Substitutions in an antibody Fv modelled against a Thalassospira receiver domain

The target was the cyclic-phosphate processing Receiver domain-containing protein from Thalassospira.

Target sequence: MTYSLFIDDERFPVDDKAIIVRSVEAAIAYVRENGAPRHVSFDNDLGPGKREGWEFARWLVEYDLDLRRLPEDFTFSVHSQNCVRGPYIEGTLNRYLCDRQSDFTD

Starting Fv, with its heavy chain (HC) and light chain (LC) each numbered sequentially: VH: QVQLQQSGPELVKPGASVKISCKASGYDFTDYRISWVKQRPGEGPEWIGRIFPGTGITSSTGKFKDKATLTADKSSNTAYIHLSSLTSEDSAVYFCARTDTFPGMDYWGQGTTLTVSS VL: DIQMTQSPASLSASVGEAVTITCRLSENEDGYIAWYQQKQGKSPQLLVYRDDDLGEGVPSRFSGSGSGTQFSLKINSLQPEDFGTYYCQHYDPYLTTFGGGTKLEIK

Here is the predicted structure of the unmutated complex.
């Protein structure tokens, strides 16, 4: 199944066809049940006492390291206003996807 | 009941190779990582690497890259570590442990003692 | 590479006391800390993962805490079965590192 995932505790995506998940745990469960998304839009701050979006970004790297199920054309975006964790999510995924791209070309 | 059962102790000569097994039961072997850990007497654990049995994909430290080869046999639910070119420095207890994608080695094998002696 | 300093190296305490074991990272890395108990001659057993989540069946007298470069394992109201060696473990997607250990003896 090809889908886009939007992780945010309150807001709605511009793409009304995106699958909305309201927590890191819900995001993980959805990917495990439905397979890899083609796109993920990340918020970081998901509510008081909740796990943050950067933890889901890290999980997604681990998921692909084990399963190699993220499509070659996987993309992501960050819609968080968190000036520390937003760039962290971008850096984590960009580094991983760049490293993974060299694996595909060989 | 999740269980990891390792093969018995090994006594080998320098320069030889050994293969230690870790048979998993009580869960879907293909859904969890298996890590391997070395522990010499009086020392803390040292992570060697891991395998994801579902895909056979491995990761290990540079220290163990040329020493240890990790494999898994899905048909027998068994993970293996192959240690080559053995020296006295390889004498240790070797553990296998199950890990989820979020890290925590929640179930451990009983350990396999490897003694490398001339 | 992350270096981990675990303290104290050894500790002696009485049944009923509370103790705290500390693990300090050389850098502020966004990874997870786990804690293990190892009895002599046995394999390690998971106590805490993801910094502060208790492992399955672990008594509530154990708790993990911390962030940044400093993490702690606290044991409230020590029991005779709590003696042994305790290890912290740092994890990132590519590498796992264990601390040097804390030997806990119960008086």
């Amino acid at each position: 199944m090809t889908y886009s995932l939007f992780i945010d505790d309150e807001r709605f995506p511009v793409d009304d066809k995106a699958i909305i998940v309201r927590s890191v745990e819900a995001a993980i469960a959805y990917v495990r049940e439905n397979g890899a998304p083609r796109h993920v839009s990340f918020d970081n701050d998901l509510g008081p006492g909740k796990r943050e979006g950067w933890e889901f970004a890290r999980w997604l790297v681990e998921y692909d390291l084990d399963l190699r199920r993220l499509p070659e054309d996987f993309t992501f975006s960050v819609h968080s206003q968190n000036c520390v964790r937003g760039p962290y999510i971008e850096g984590t995924l960009n580094r991983y996807l760049c490293d993974r791209q060299s694996d595909f070309t060989d | 009941q999740v269980q990891l059962q390792q093969s018995g102790p090994e006594l080998v000569k320098p320069g030889a190779s050994v293969k230690i097994s870790c048979k998993a039961s009580g869960y879907d072997f293909t859904d969890y990582r298996i890590s391997w850990v070395k522990q010499r007497p009086g020392e803390g654990p040292e992570w060697i690497g891991r395998i994801f049995p579902g895909t056979g994909i491995t990761s290990s430290t540079g220290k163990f890259k040329d020493k240890a080869t990790l494999t898994a046999d899905k048909s027998s639910n068994t993970a293996y570590i192959h240690l080559s070119s053995l020296t006295s420095e390889d004498s240790a207890v070797y553990f296998c442990a199950r890990t989820d994608t979020f890290p925590g080695m929640d179930y451990w094998g009983q350990g396999t003692t490897l003694t490398v002696s001339s | 590479d992350i270096q981990m300093t675990q303290s104290p190296a050894s500790l002696s305490a009485s049944v009923g006391e509370a103790v705290t074991i500390t693990c300090r990272l050389s850098e502020n890395e966004d990874g997870y800390i786990a804690w293990y108990q190892q009895k002599q001659g046995k394999s390690p057993q998971l106590l805490v993962y993801r910094d502060d989540d208790l492992g399955e069946g672990v008594p509530s007298r154990f708790s993990g805490s911390g962030s940044g470069t400093q993490f702690s394992l606290k044991i409230n109201s020590l029991q005779p079965e709590d003696f042994g060696t305790y290890y912290c473990q740092h994890y990132d997607p590519y590498l796992t590192t264990f601390g040097g250990g804390t030997k806990l003896e119960i008086k």

All structures and binding outcomes were predicted from models of the interface, and none was measured.

The first design carried HC F52Y, which added a hydroxyl to a CDR-H2 ring lying against target Asp66 and Leu67. Predicted binding was essentially unchanged, and the starting Fv remained the running best. The tyrosine met the same residues, suggesting that the hydroxyl was tolerated but added little.

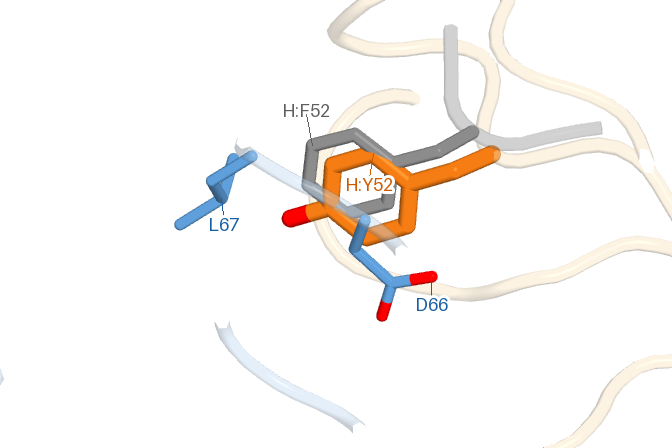
HC F52Y beside target Asp66 and Leu67, with the old side chain in gray, the new one in orange and target residues in blue. In every panel, a dashed line is a polar contact in that particular model; the text follows the consensus of the predictions, so the two can differ.

LC D30F replaced a CDR-L1 aspartate that formed a salt bridge with target Arg85, touched Tyr88 and hydrogen-bonded through its backbone to Arg58. The substitution was predicted to improve binding and was carried forward. LC Phe30 settled against target Trp54, Arg58, Tyr88 and Thr92, with backbone hydrogen bonds to Arg58 and Tyr88. Elsewhere, LC Glu29 paired with target Arg95, and target Glu62 exchanged its hydrogen bond with LC Tyr91 for one with HC Thr101. Covering the aromatic patch was probably worth more than the lost salt bridge.

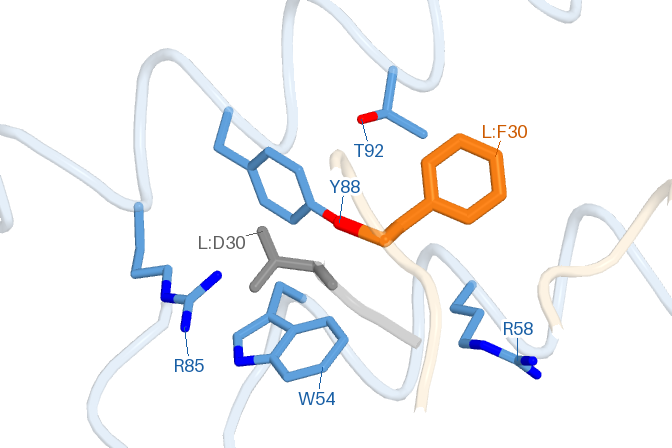
LC D30F among target Trp54, Arg58, Arg85, Tyr88 and Thr92.

The next design introduced LC Y32E, where the tyrosine rested on target Trp54, Glu55 and Arg58 and hydrogen-bonded to Glu55. This was predicted to impair binding and was set aside. The glutamate formed a salt bridge with target Arg58, but that apparently could not repay the loss of the ring's packing and the hydrogen bond.

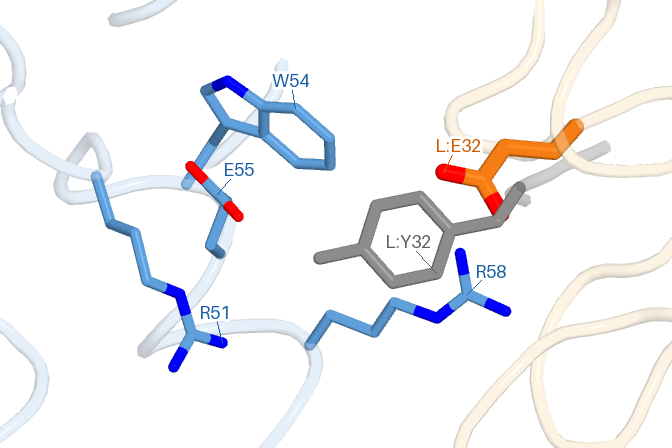
LC Y32E with target Arg51, Trp54, Glu55 and Arg58.

LC G31S, Y32R and R50Y together altered the same tyrosine, a glycine that grazed target Arg58, and an arginine lying against the like-charged target Arg51. The combination was predicted to impair binding and was not kept. LC Ser31 remained peripheral, LC Arg32 touched target Trp54 and paired with Glu55, and LC Tyr50 hydrogen-bonded to target Arg51. Better charge matching may have been outweighed by lost packing, although no single substitution could be blamed.

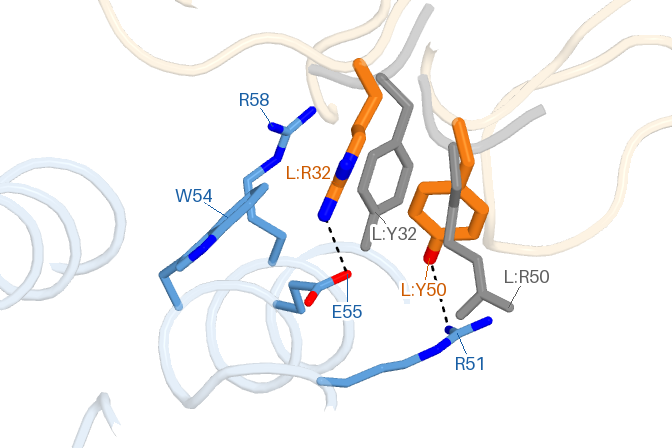
LC Y32R and R50Y near target Arg51, Trp54, Glu55 and Arg58.

Another design combined LC Y32K, R50I and Y94M, changing the partners of target Glu55 and Arg51 along with a CDR-L3 tyrosine that touched target Val61, Leu65 and Tyr96. Predicted binding was impaired, so the running best stood. LC Lys32 met target Trp54 and Tyr88 but lay near the positive Arg85. LC Ile50 reached target Trp54, which LC Phe30 left, and LC Met94 met target Arg95, Tyr96 and Asp99. Repulsion and disturbed aromatic packing may both have contributed.

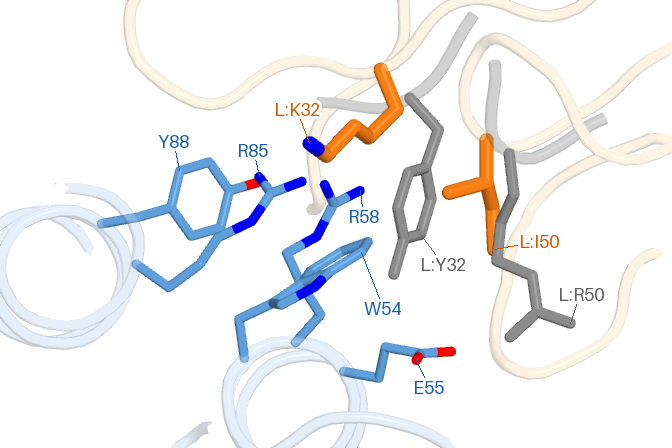
LC Y32K and R50I, with the old binder laid onto the new pose, beside target Trp54, Glu55, Arg58, Arg85 and Tyr88.

LC Y32R was then made alone, removing the ring from target Trp54, Glu55 and Arg58. It was predicted to impair binding severely and was discarded. The model yielded no reliable placement from which to read new contacts, but the result fitted a preference for tyrosine over charged side chains here.

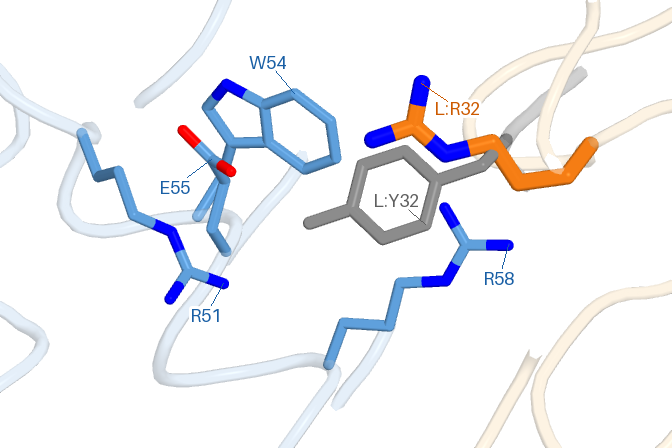
LC Y32R with target Arg51, Trp54, Glu55 and Arg58.

LC F30G, G31Y and P93V changed the phenylalanine on the aromatic patch, its neighbouring glycine, and a CDR-L3 proline that contacted target Arg58, Val61 and Glu62. Together they were predicted to impair binding, and none was retained. LC Gly30 and LC Tyr31 only brushed the target, while LC Val93 kept just target Val61. A ring at LC position 31 seemed unable to stand in for one at 30.

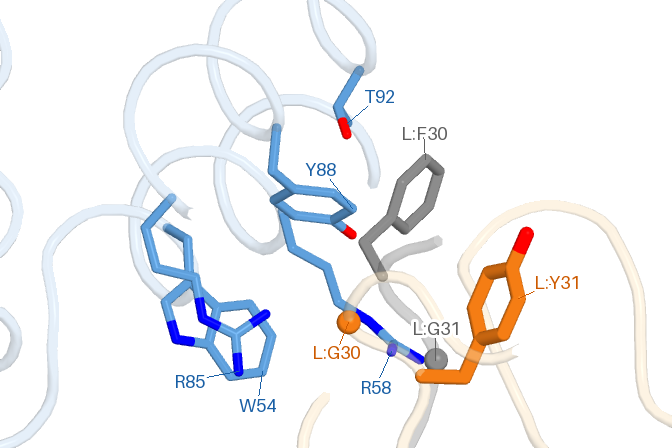
LC F30G and G31Y near target Trp54, Arg58, Arg85, Tyr88 and Thr92.

HC F52L exchanged the ring on target Asp66 and Leu67 for a branched aliphatic side chain. A large impairment of binding was predicted, and the phenylalanine stayed. Leucine touched the same residues, so the contacts did not explain the loss. Given the tolerance of tyrosine, a flat aromatic surface may have been what mattered.

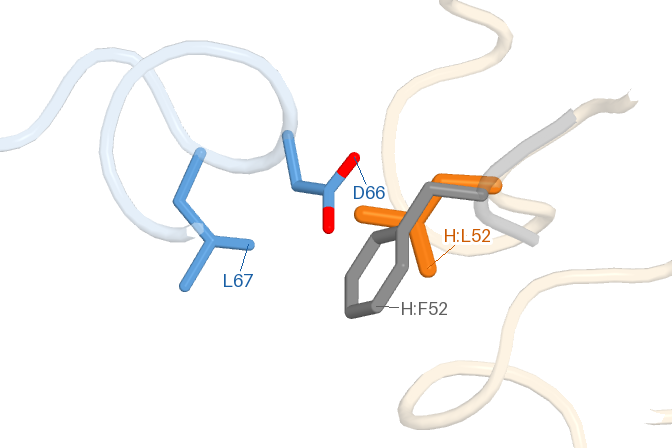
HC F52L beside target Asp66 and Leu67.

With LC P93R, a long cationic side chain replaced the proline against target Arg58, Val61 and Glu62. This design was predicted to impair binding greatly and was dropped. The Fv shifted, placing LC Arg93 against the like-charged target Arg95 and separating HC Thr101 from target Trp59 and Glu62. Although HC Arg50 gained salt bridges, the new arginine probably could not fit the proline's site.

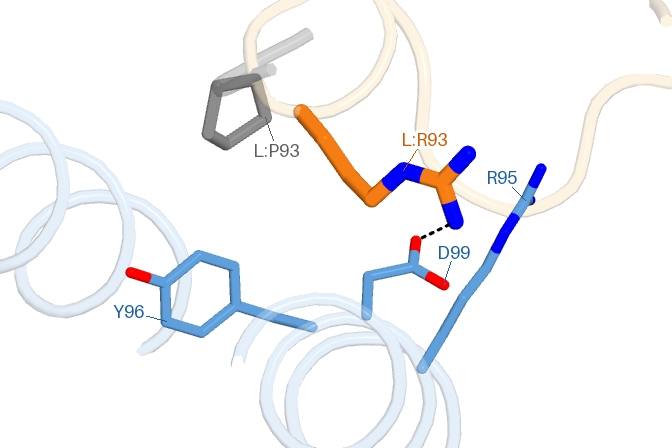
LC P93R, with the old binder laid onto the new pose, near target Arg95, Tyr96 and Asp99.

HC T101H was next combined with LC E29D and F30I. The CDR-H3 threonine had touched target Trp59 and hydrogen-bonded to Glu62, the glutamate had engaged target Tyr88 and Arg95, and the phenylalanine had covered the aromatic patch. The set was predicted to impair binding and was not adopted. HC His101 kept the packing and hydrogen-bonded to target Asp66, but LC Asp29 lost the salt bridge and LC Ile30 held only target Trp54 and Tyr88. Reduced CDR-L1 contact was one plausible cause.

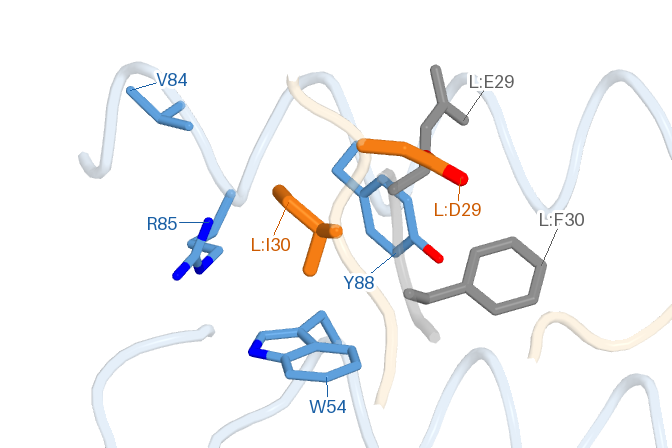
LC F30I and E29D, with the old binder laid onto the new pose, beside target Trp54, Val84, Arg85 and Tyr88.

HC Y32L, HC T101I and LC P93I replaced a tyrosine with no stable target contact, the threonine on target Trp59 and Glu62, and the proline on target Arg58, Val61 and Glu62. They were predicted to improve binding, and all three entered the running best. HC Ile101 kept its neighbours and added target Tyr63, LC Ile93 retained the proline's partners, and HC Leu32 made no lasting contact. Added nonpolar surface against this helix may have outweighed the loss of the threonine's hydrogen bond and the LC Glu29 salt bridge, but the individual contributions were not separated.

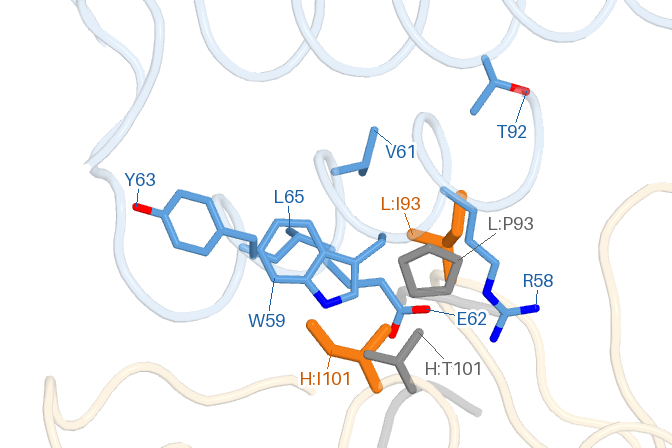
LC P93I and HC T101I with target Arg58, Trp59, Val61, Glu62, Tyr63, Leu65 and Thr92.

LC R50G removed a CDR-L2 side chain that lay against target Arg51 and, in the running best, also formed a salt bridge with Glu55. Predicted binding was strongly impaired, so the arginine was kept. Glycine scarcely reached target Arg51, suggesting that the packing and salt bridge had outweighed any repulsion between the arginines.

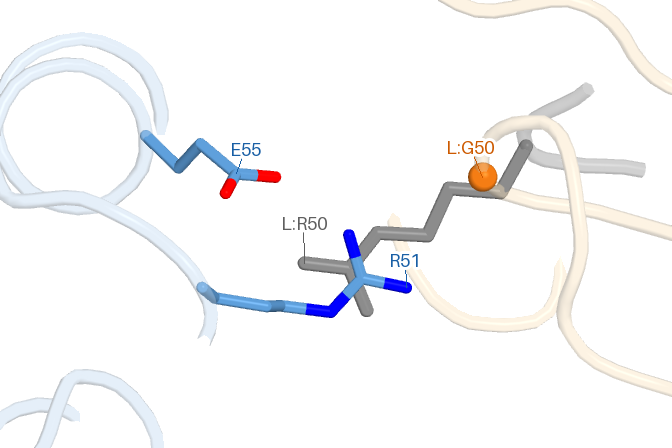
LC R50G near target Arg51 and Glu55.

HC I101Q placed a polar amide where isoleucine had contacted target Trp59, Glu62 and Tyr63. It was predicted to impair binding and went no further. Glutamine still touched target Glu62 and hydrogen-bonded to Asp66, but it lost both aromatic neighbours, which probably offered more than the new bond.

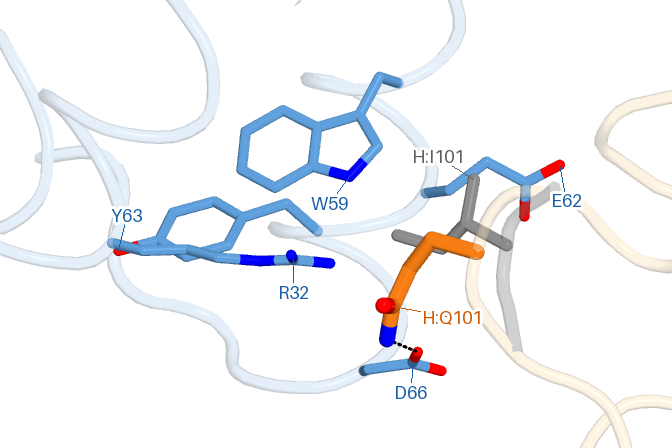
HC I101Q among target Arg32, Trp59, Glu62, Tyr63 and Asp66.

HC D100S, LC F30M and LC R50I changed an aspartate paired with target Arg32, the ring on target Trp54 and Tyr88, and the arginine paired with target Glu55. The design was predicted to impair binding sharply and was rejected. LC Met30 lay against target Trp54, Arg85 and Tyr88, whereas HC Ser100 and LC Ile50 made little or no contact. Losing both salt bridges was a likely cause, though the missing ring could also have mattered.

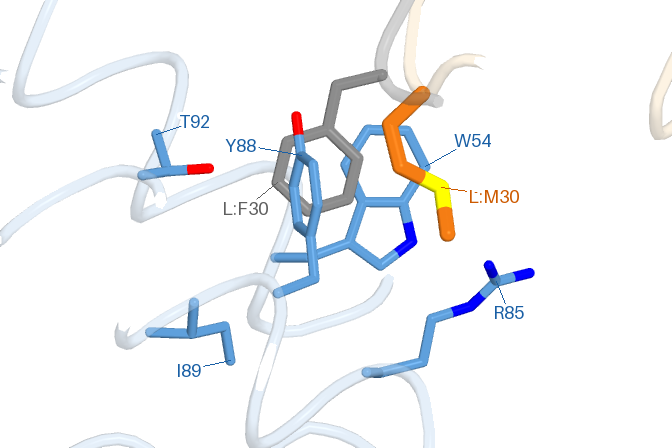
LC F30M with target Trp54, Arg85, Tyr88, Ile89 and Thr92.

HC F102S, LC F30Y and LC D53F altered a ring on target Ile28 and Trp59, the ring on the aromatic patch, and an aspartate that by then only grazed target Arg51. Binding was predicted to stay about the same, and the running best was retained. LC Tyr30 preserved the phenylalanine's contacts and added a hydrogen bond to target Arg85, while HC Ser102 and LC Phe53 were largely disengaged. A gain at one site may have offset a loss at another.

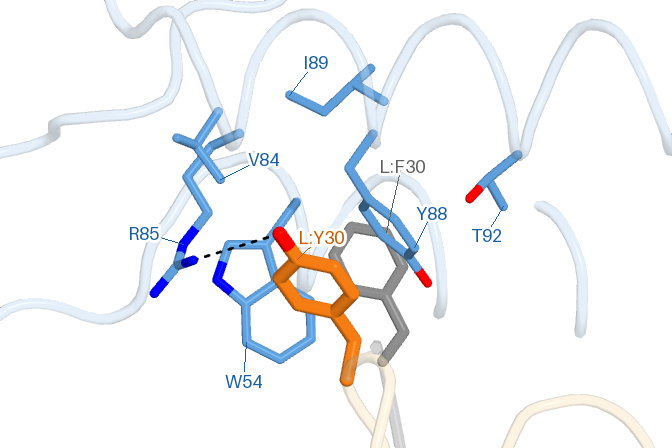
LC F30Y among target Trp54, Val84, Arg85, Tyr88, Ile89 and Thr92.

HC I101T, LC F30D and LC I93S put polar residues in place of the isoleucines on the target helix spanning Arg58 to Tyr63 and the phenylalanine on target Trp54 and Tyr88. This was predicted to impair binding greatly and was not carried forward. HC Thr101 and LC Ser93 hydrogen-bonded to target Glu62, and LC Asp30 to target Thr92, but these positions no longer covered target Trp54, Trp59 or Tyr63. The new bonds, which compete with water, were probably a poor exchange for nonpolar burial.

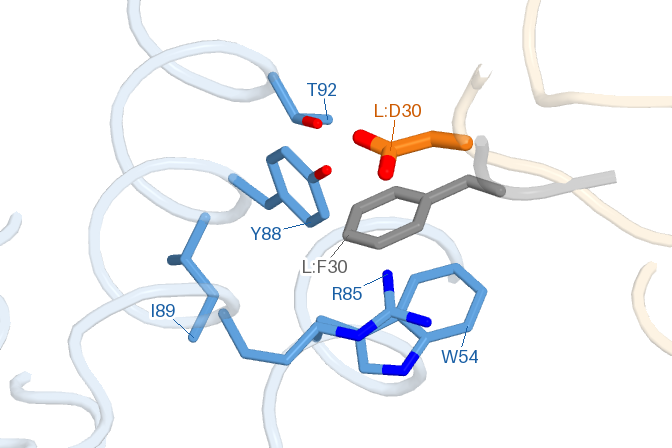
LC F30D beside target Trp54, Arg85, Tyr88, Ile89 and Thr92.

The best design overall carried HC Y32L and T101I with LC D30F and P93I. Its interface was modelled with confidence, and it was predicted to improve binding greatly over the starting Fv.

Final sequence: VH: QVQLQQSGPELVKPGASVKISCKASGYDFTDLRISWVKQRPGEGPEWIGRIFPGTGITSSTGKFKDKATLTADKSSNTAYIHLSSLTSEDSAVYFCARTDIFPGMDYWGQGTTLTVSS VL: DIQMTQSPASLSASVGEAVTITCRLSENEFGYIAWYQQKQGKSPQLLVYRDDDLGEGVPSRFSGSGSGTQFSLKINSLQPEDFGTYYCQHYDIYLTTFGGGTKLEIK

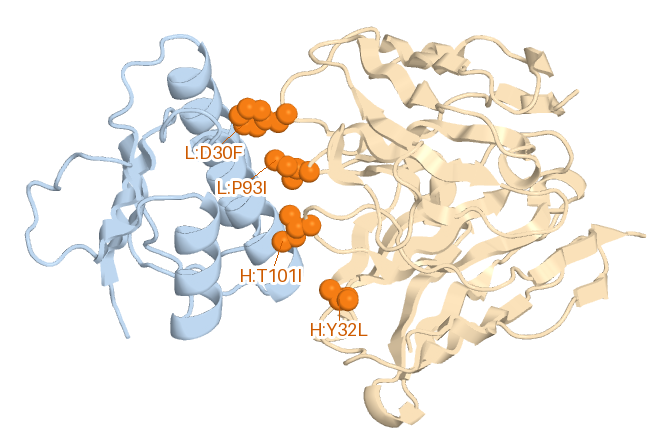
The final complex, with the target in pale blue, the binder in pale orange and side chains that differ from the start as orange spheres.

The predictions favored a binder that covered the nonpolar faces of the target's helices. This meant an aromatic residue at LC 30 against target Trp54 and Tyr88, tyrosine at LC 32 against target Trp54, Glu55 and Arg58, and phenylalanine or tyrosine at HC 52 against target Asp66 and Leu67. Isoleucine was favored at HC 101, beside target Trp59 and Tyr63, and at LC 93, beside target Val61, although the latter was introduced only in combination.

Around that packing, the predictions favored keeping LC Arg50 opposite target Glu55 and, less certainly, HC Asp100 opposite target Arg32. HC Arg33 paired with target Glu62 and Asp66 but was never varied. The changes to avoid, by these predictions, were a charge at LC 32, arginine at LC 93, leucine at HC 52, glycine at LC 50 and, in general, giving up nonpolar packing for an extra hydrogen bond or salt bridge.